# Editing a nanobody against a transglycosylase SLT domain

The target is a transglycosylase SLT domain-containing protein from unclassified Sulfurimonas: MYYGLISQNDIYKAVDRVVECLGGGAAAKMLLLETSAAETDMGDAHDLTWNTGIGLMQFDKIGFDDVKIRTSQAKKQKVKECFGVDIDKVIHTDLRWSPLLSVIFARLKYLLVPNAIPNTIGGRAEYWKRWYNSSLGKGTPEHYLAMAQKNNLIA

The starting nanobody, numbered sequentially along its chain: QVQLQESGGGLVQAGDSLRLSCAASGRTSGIVGMGWFRQAPGKEREFVAASIEKNEYADSVKGRFTISRNNAKNTVYLQMNSLKPEDTAVYYCVAFKPRSDSYFPSRYVTAYWGQGTQVTVSS

This is the structural model for those sequences.
Amino acid sequence: MYYGLISQNDIYKAVDRVVECLGGGAAAKMLLLETSAAETDMGDAHDLTWNTGIGLMQFDKIGFDDVKIRTSQAKKQKVKECFGVDIDKVIHTDLRWSPLLSVIFARLKYLLVPNAIPNTIGGRAEYWKRWYNSSLGKGTPEHYLAMAQKNNLIA
Amino acid sequence: QVQLQESGGGLVQAGDSLRLSCAASGRTSGIVGMGWFRQAPGKEREFVAASIEKNEYADSVKGRFTISRNNAKNTVYLQMNSLKPEDTAVYYCVAFKPRSDSYFPSRYVTAYWGQGTQVTVSS
């Protein structure tokens, strides 16, 4: 669970709200849930040293800045309308304690990827490895699958 | 593994102060940080303050709340000044310890939570 007491249901609610606002349907919902499992055991694994990433979705500074720079003004305005959040005013460390902000930024990061989100979990594991946990990350598609299974995300 | 016991909650008037305490017991060796979250009725649990390497605060409580720790006693405190009705919530203590599994690097921690203490601020 996120910080031990935030249930998986709270992450599901945040993901539902973000996908309702920013689109992507069932595939985007599953990708975001599975990403949270792979990055932080759905919030139960906390990297308090801040070495590589911050918060539920383990955003590093480079990825955080890239989202702020490359996200369109239309999408930034839509985030403001849906959540009351001004993306331009968010600082990297705000993601540490806000699962909603973490999921917003994760969805925006995936929206910068031109390739469609795969409909199979195996495809999403490769997609996450290539586009989210990429160049210097130590995660593997096998880790993604194992964490999804551990967190009951595989039917 | 770790048991947390909060104390110091209660009913107060707006503008008053309260001091929360939380003592950790059980397998307390390796606790690397402690903190406070709160949950108002119908709302998500939200961060209030944490003491790890340094003290961190939610924007809504900066300047009014102060976190402190006694590491020898595995106890964290939250001094809450200038209380407002919107501070009304159940306040939960949290303690962080390194994970023992192989799914994540050893720098990752897991959280242990208390049962919570009610703080009610009337206008």
């Amino acid at each position: 669970m996120y910080y031990g007491l935030i249930s998986q249901n709270d992450i599901y609610k945040a993901v539902d709200r973000v996908v309702e606002c920013l689109g992507g349907g069932a595939a985007a919902k599953m990708l975001l849930l599975e990403t949270s499992a792979a990055e932080t055991d759905m919030g139960d694994a906390h990297d308090l040293t801040w070495n590589t990433g911050i918060g539920l979705m383990q955003f590093d500074k480079i990825g955080f800045d890239d989202v702020k720079i490359r996200t369109s003004q239309a999408k930034k305005q839509k985030v403001k309308e849906c959540f009351g959040v001004d993306i331009d005013k968010v600082i990297h460390t705000d993601l540490r304690w806000s699962p909603l902000l973490s999921v917003i930024f994760a969805r925006l990061k995936y929206l910068l990827v031109p390739n469609a989100i795969p409909n199979t979990i195996g495809g999403r594991a490769e997609y996450w490895k290539r586009w989210y946990n990429s160049s210097l990350g130590k995660g593997t598609p096998e880790h993604y699958l194992a964490m999804a299974q551990k967190n009951n995300l595989i039917a | 593994q770790v048991q947390l016991q909060e104390s110091g909650g209660g009913l107060v008037q707006a503008g008053d102060s309260l001091r929360l305490s939380c003592a950790a017991s059980g397998r307390t060796s390796g606790i690397v940080g402690m903190g406070w979250f709160r949950q108002a009725p119908g709302k998500e649990r939200e961060f209030v303050a944490a003491s790890i390497e340094k003290n961190e605060y939610a924007d809504s409580v900066k300047g009014r709340f102060t976190i402190s720790r006694n590491n020898a006693k595995n106890t964290v405190y939250l001094q809450m000044n200038s209380l407002k009705p919107e501070d009304t919530a159940v306040y939960y203590c949290v303690a962080f310890k390194p994970r023992s599994d192989s799914y994540f690097p050893s720098r990752y921690v897991t959280a242990y939570w208390g049962q919570g203490t009610q703080v009610t601020v009337s206008s």

Every structure and binding effect here is a prediction from computer models, not a measurement.

Design 1. F96W/A111P, both in CDR3, probably tightens binding, the model predicts. Trp96 keeps phenylalanine's packing against target His46 and Leu48, loses target Trp97, and uses its ring NH to hydrogen-bond to His46. Pro111 touches target Asp44 as well as His46, where alanine met only His46. Either edit could be responsible, and both enter the parent sequence.

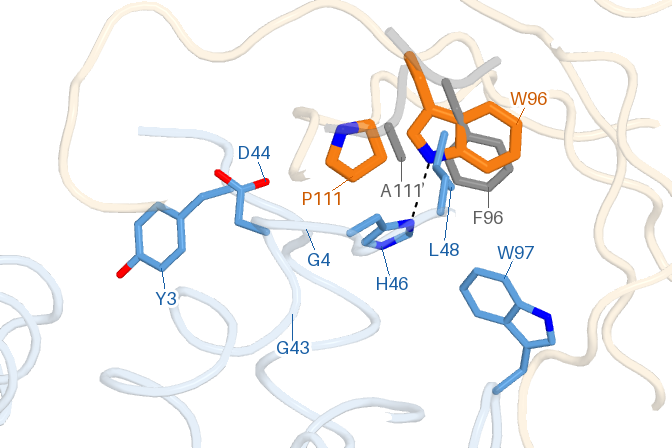
F96W/A111P near target Asp44, His46, Leu48 and Trp97, with old side chains gray, new ones orange and target residues blue. In every panel, a dashed line is a polar contact in that particular model; the text follows the consensus of the predictions, so the two can differ.

Design 2. For the modelled complex, Y103L/Y108M, also in CDR3, is affinity-enhancing. Leu103 keeps target Met147 but gives up tyrosine's contacts with His143 and Lys150. Flexible Met108 trades a hydrogen bond to target Gln58 for added packing on His46. Binder Arg107 now bonds to that glutamine, and binder Trp96 reaches target Trp97. We carry both edits forward.

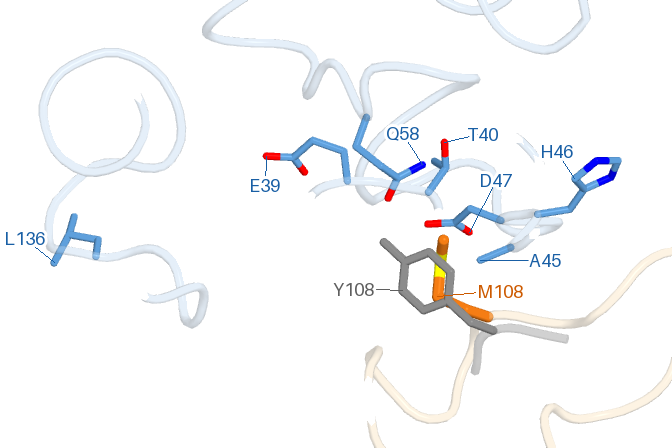
Y108M near target Ala45, His46, Asp47 and Gln58.

Design 3. In silico, the affinity of R99S/F104Y falls far below that of the parent sequence. In CDR3, Arg99 forms a salt bridge with target Asp41, which serine cannot do. Phe104 nestles among target residues 38–41, Ala45, His143 and Met147, where an added hydroxyl may not fit. No reliable pose emerges, so both explanations are tentative.

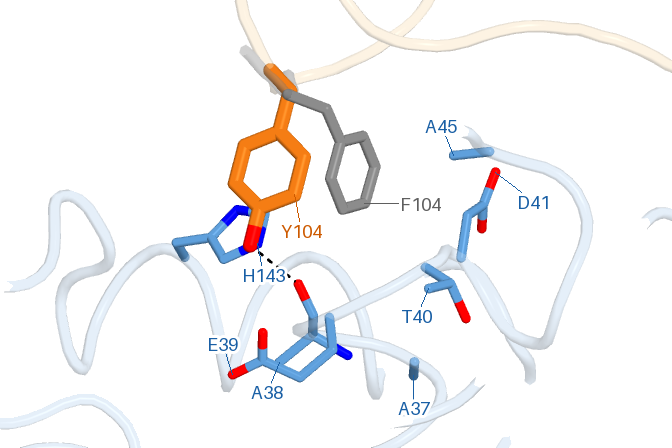
F104Y near target Ala38, Thr40, Asp41 and His143.

Design 4. Next is W96L/F104Y, a large predicted regression from the parent sequence. Leucine cannot make tryptophan's hydrogen bond to target His46, and the hydroxyl at binder position 104 appears again. The complex cannot be modelled with confidence. Tyr104 is a shared suspect, but both times it has company.

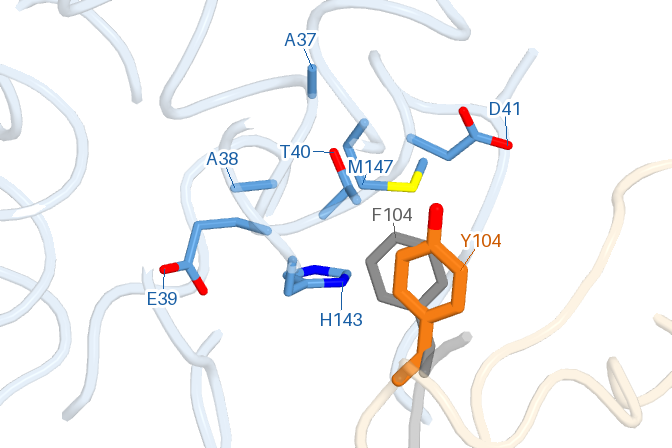
F104Y near target Glu39, Thr40, His143 and Met147.

Design 5. Introduced into this binder, E56Y/M108F is a major predicted setback for binding. Glu56, in CDR2, hydrogen-bonds to target Trp50, while Met108 lies along target residues 45–47 and Gln58. Two rigid rings may suit these spots poorly, though without a dependable pose we cannot see how.

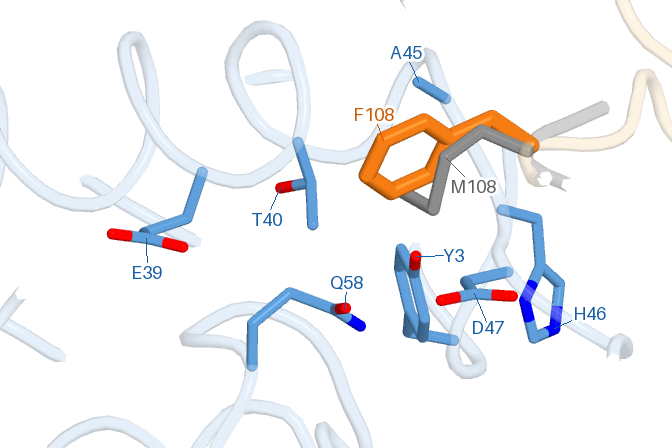
M108F near target Ala45, His46, Asp47 and Gln58.

Design 6. With F104R, predicted binding heads sharply downward, and the model finds no convincing placement. This edit stands alone. Although target Glu39 and Asp41 are nearby, the site that holds the binder's phenylalanine apparently does not welcome a long, charged side chain.

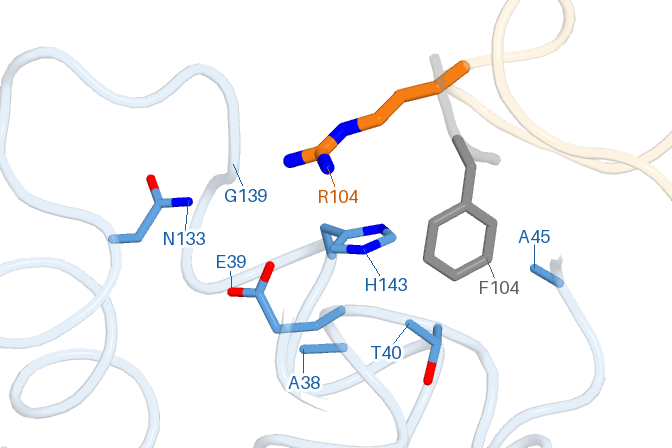
F104R near target Ala38, Glu39, Thr40 and His143.

Design 7. M108Y probably leaves the binder holding less tightly, by the model's estimate. The restored tyrosine hydrogen-bonds to target Gln58 and the Glu39 backbone but loses methionine's packing on His46. The binder's Arg107 also loses target Gln58, and its Trp96 loses target Trp97. This reversal supports methionine, perhaps because it accommodates its neighbours better.

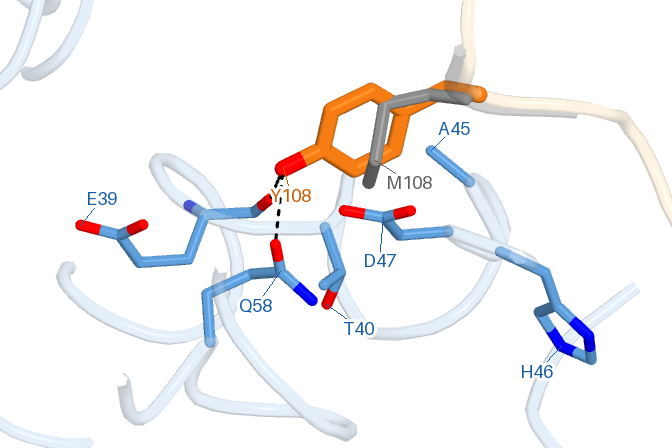
M108Y near target Glu39, His46 and Gln58.

Design 8. In the computed complex, the CDR3 pair R107Q/V109M is strongly affinity-reducing. Arg107 makes a salt bridge with target Asp47 and hydrogen bonds to Thr52 and Gln58, whereas neutral glutamine only touches Thr49. Met109 still packs against target His46 and Leu48 but lacks valine's backbone hydrogen bond to His46. Either loss could matter.

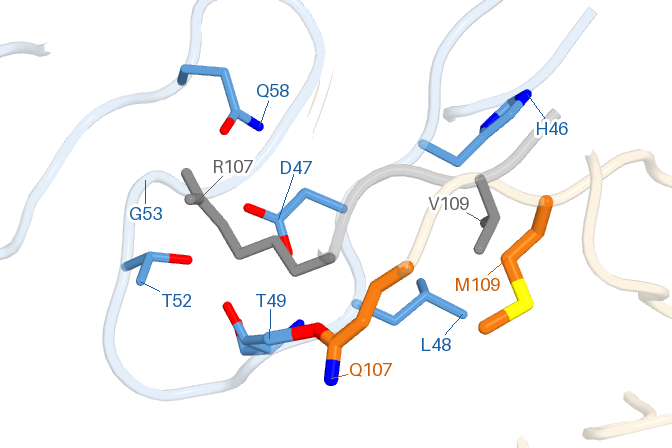
R107Q/V109M near target His46, Asp47, Thr49 and Gln58.

Design 9. The computed affinity of W96Y/R107M declines steeply relative to the parent sequence. Tyrosine changes the ring that meets target His46, and methionine has no charge to offer target Asp47. With no trustworthy pose, we cannot divide the blame.

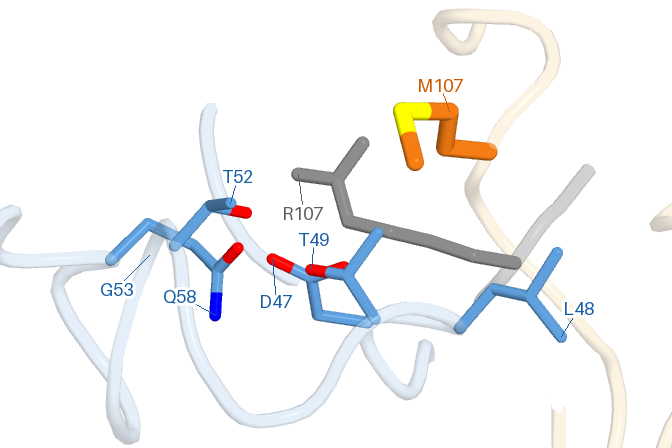
R107M near target Asp47, Thr52 and Gln58.

Design 10. Now take L103Q/R107P, which the model puts far behind the parent sequence. Gln103 gains a backbone hydrogen bond to target His143 but loses leucine's packing on Met147. Pro107 only grazes target His46 and Asp47, abandoning arginine's polar network. A new bond from binder Ser106 to target Asp47 apparently cannot compensate.

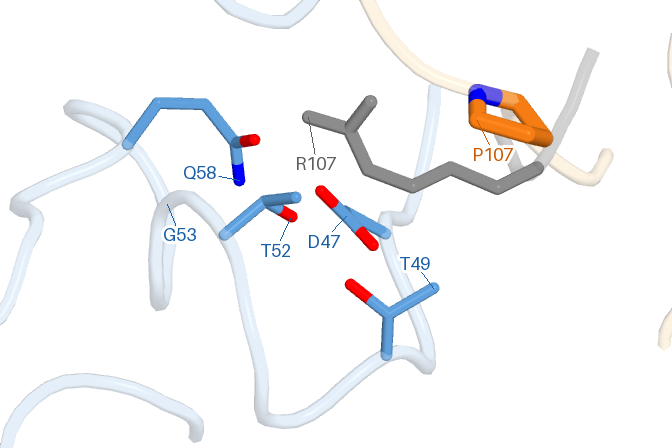
R107P near target Asp47, Thr49, Thr52 and Gln58.

Design 11. Placed in the binder, F104I/V109H is a predicted setback. Of phenylalanine's target partners, Ile104 retains only Asp41 and Met147. His109 preserves valine's backbone bond to target His46 and its contact with Leu48, but stops packing on His46. Binder Met108 loses that histidine too, so the packing thins at two sites.

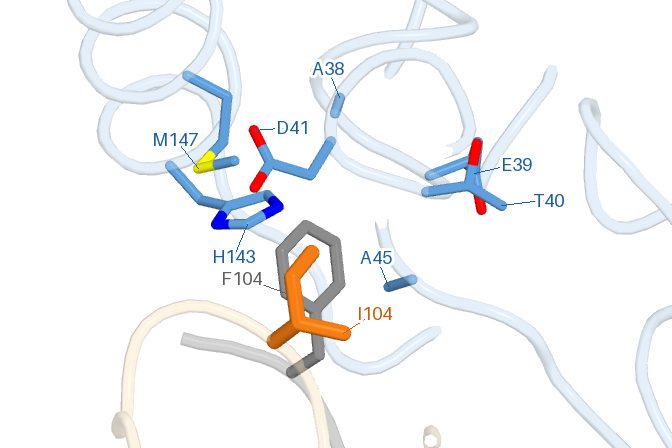
F104I near target Asp41, His143 and Met147.

Design 12. For E56D/R107K, the expected direction of binding is downward. Lys107 reproduces arginine's salt bridge and hydrogen bonds, losing only the packing on target Thr52. The shorter Asp56 loses target Trp50 and just brushes Trp97. That points toward reach at binder position 56, although neither edit is tested alone.

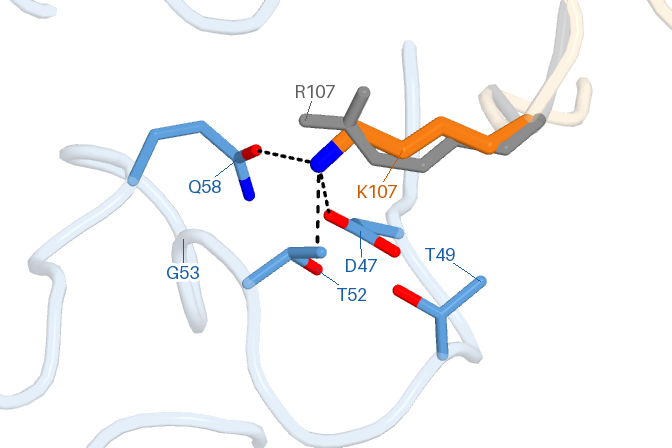
R107K near target Asp47, Thr52 and Gln58.

Design 13. F104I by itself probably loosens binding greatly, according to the model. Isoleucine again keeps only target Asp41 and Met147, and binder Glu56 loses its bond to target Trp50. The drop exceeds that of design 11, which hints that binder His109 softened it, though the contacts do not explain how.

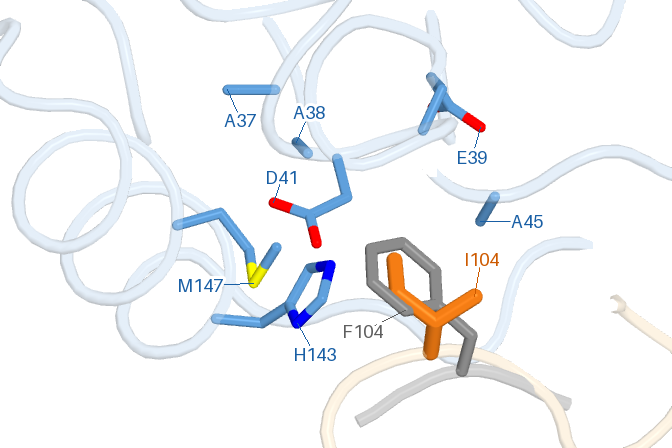
F104I near target Ala38, Asp41 and Met147.

Design 14. V32L/L103V is heavily affinity-reducing in the predicted complex. In CDR1, Val32 skims target Leu48, while Leu32 finds no lasting partner. Val103 hardly reaches target His143 or Met147, plausibly because it is shorter than leucine. Binder Glu56 also loses its bond to target Trp50, so the cause remains open.

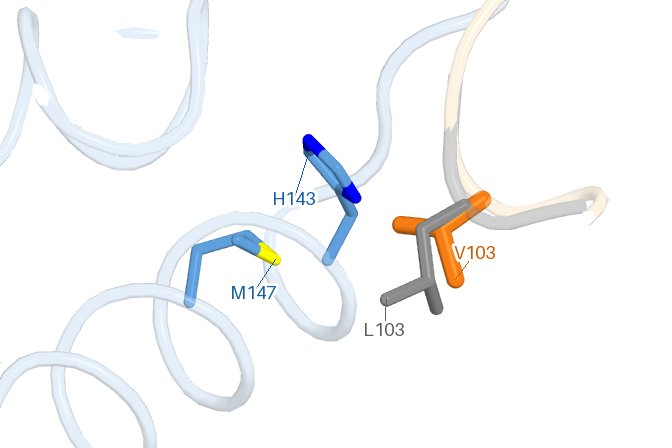
L103V near target His143 and Met147.

Design 15. In silico, the affinity of F104L improves over the parent sequence. Leucine packs only against target Thr40, where phenylalanine had a broad set of partners, so the contacts do not explain the gain. Perhaps a compact hydrophobic side chain fits more easily, provided it does not branch beside the backbone as isoleucine does. F104L joins the parent sequence.

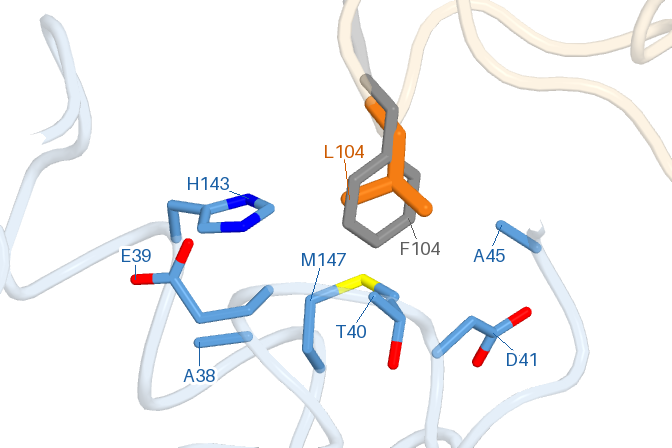
F104L near target Thr40, Asp41, His143 and Met147.

Design 16. Then comes W96A/M108T, a severe predicted regression. Alanine removes the ring that meets target His46, Leu48 and Trp97. Threonine is much shorter than methionine, which now spans target Thr40, residues 45–47 and Gln58. Lost packing is a reasonable guess, but the pose is too uncertain to confirm it.

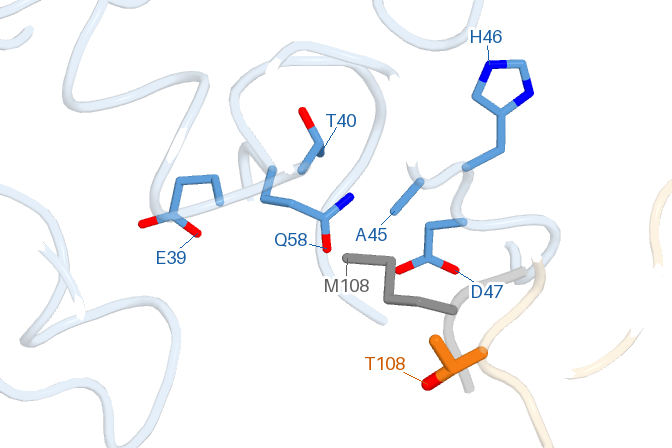
M108T laid onto the parent sequence's pose, near target Thr40, His46 and Gln58.

Design 17. Introducing M108G/V109L sets predicted binding back a long way. Glycine removes methionine's packing and may loosen CDR3 right beside valine's backbone bond to target His46. Leucine adds bulk at that same spot. Again, no credible pose is available to separate the effects.

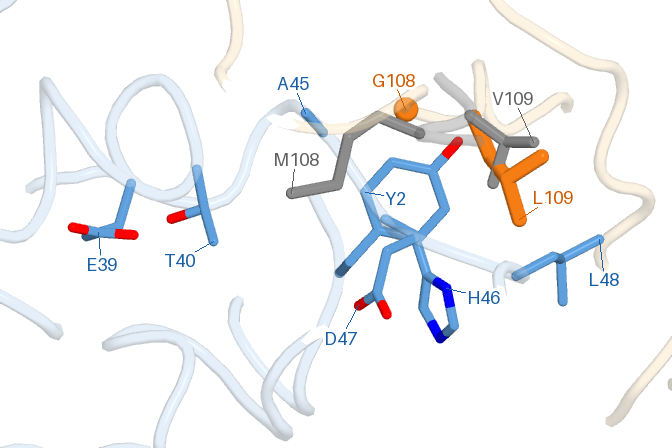
M108G/V109L near target Ala45, His46, Asp47 and Leu48.

Design 18. With W96M, computed binding moves steeply downward. Methionine keeps target Leu48 but loses Trp97 and both the packing and the hydrogen bond at His46. Binder Glu56 picks up target Arg96 and Trp97 without rescuing the design. This single edit suggests that binder position 96 needs more than hydrophobicity.

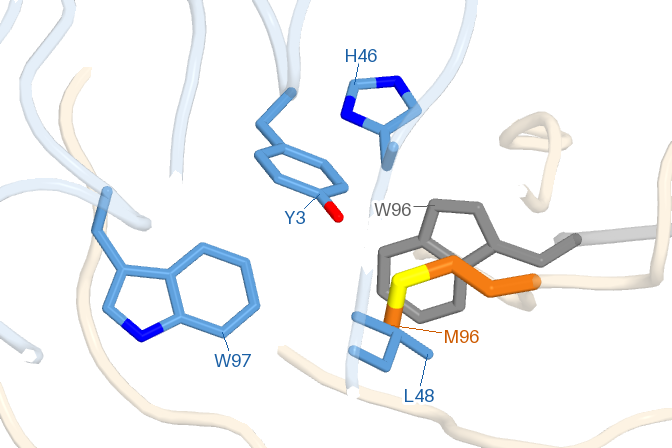
W96M near target His46, Leu48 and Trp97.

The best overall is design 15, carrying F96W/Y103L/F104L/Y108M/A111P. It is predicted to bind far better than the starting nanobody, with moderate confidence in the modelled interface.

Its sequence is: QVQLQESGGGLVQAGDSLRLSCAASGRTSGIVGMGWFRQAPGKEREFVAASIEKNEYADSVKGRFTISRNNAKNTVYLQMNSLKPEDTAVYYCVAWKPRSDSLLPSRMVTPYWGQGTQVTVSS

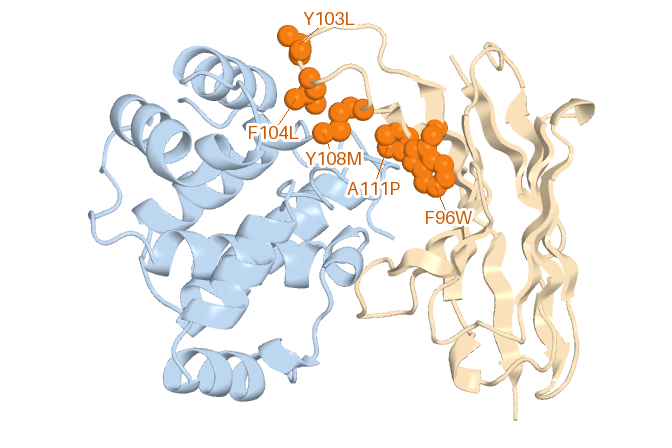
The whole final complex, with the target pale blue, the binder pale orange and the side chains that differ from the start as orange spheres.

So what does this target want? The predictions favor a CDR3 gathered around the target loop from Asp44 to Thr49, especially His46. On the binder, that means a large hydrogen-bonding ring at Trp96, a flexible hydrophobic chain at Met108, and a backbone hydrogen bond from Val109. Pro111 adds packing, though its own contribution is never isolated.

They also favor keeping binder Arg99 and Arg107 opposite target Asp41 and Asp47, and binder Glu56 within reach of target Trp50, although these positions change only in paired edits. Leucine is preferred at binder position 103, against target Met147, and at 104, against target Thr40. Binder framework residues Phe37 and Phe47 cover target Trp97 and remain untested.

The clearest things to avoid in the binder are methionine at 96, arginine or isoleucine at 104, and tyrosine at 108. Pairs that remove the charge at 107, shrink 108 or put tyrosine at 104 also fare poorly. Finally, as binder Leu104 shows, the predictions can favor a side chain that touches less of the target.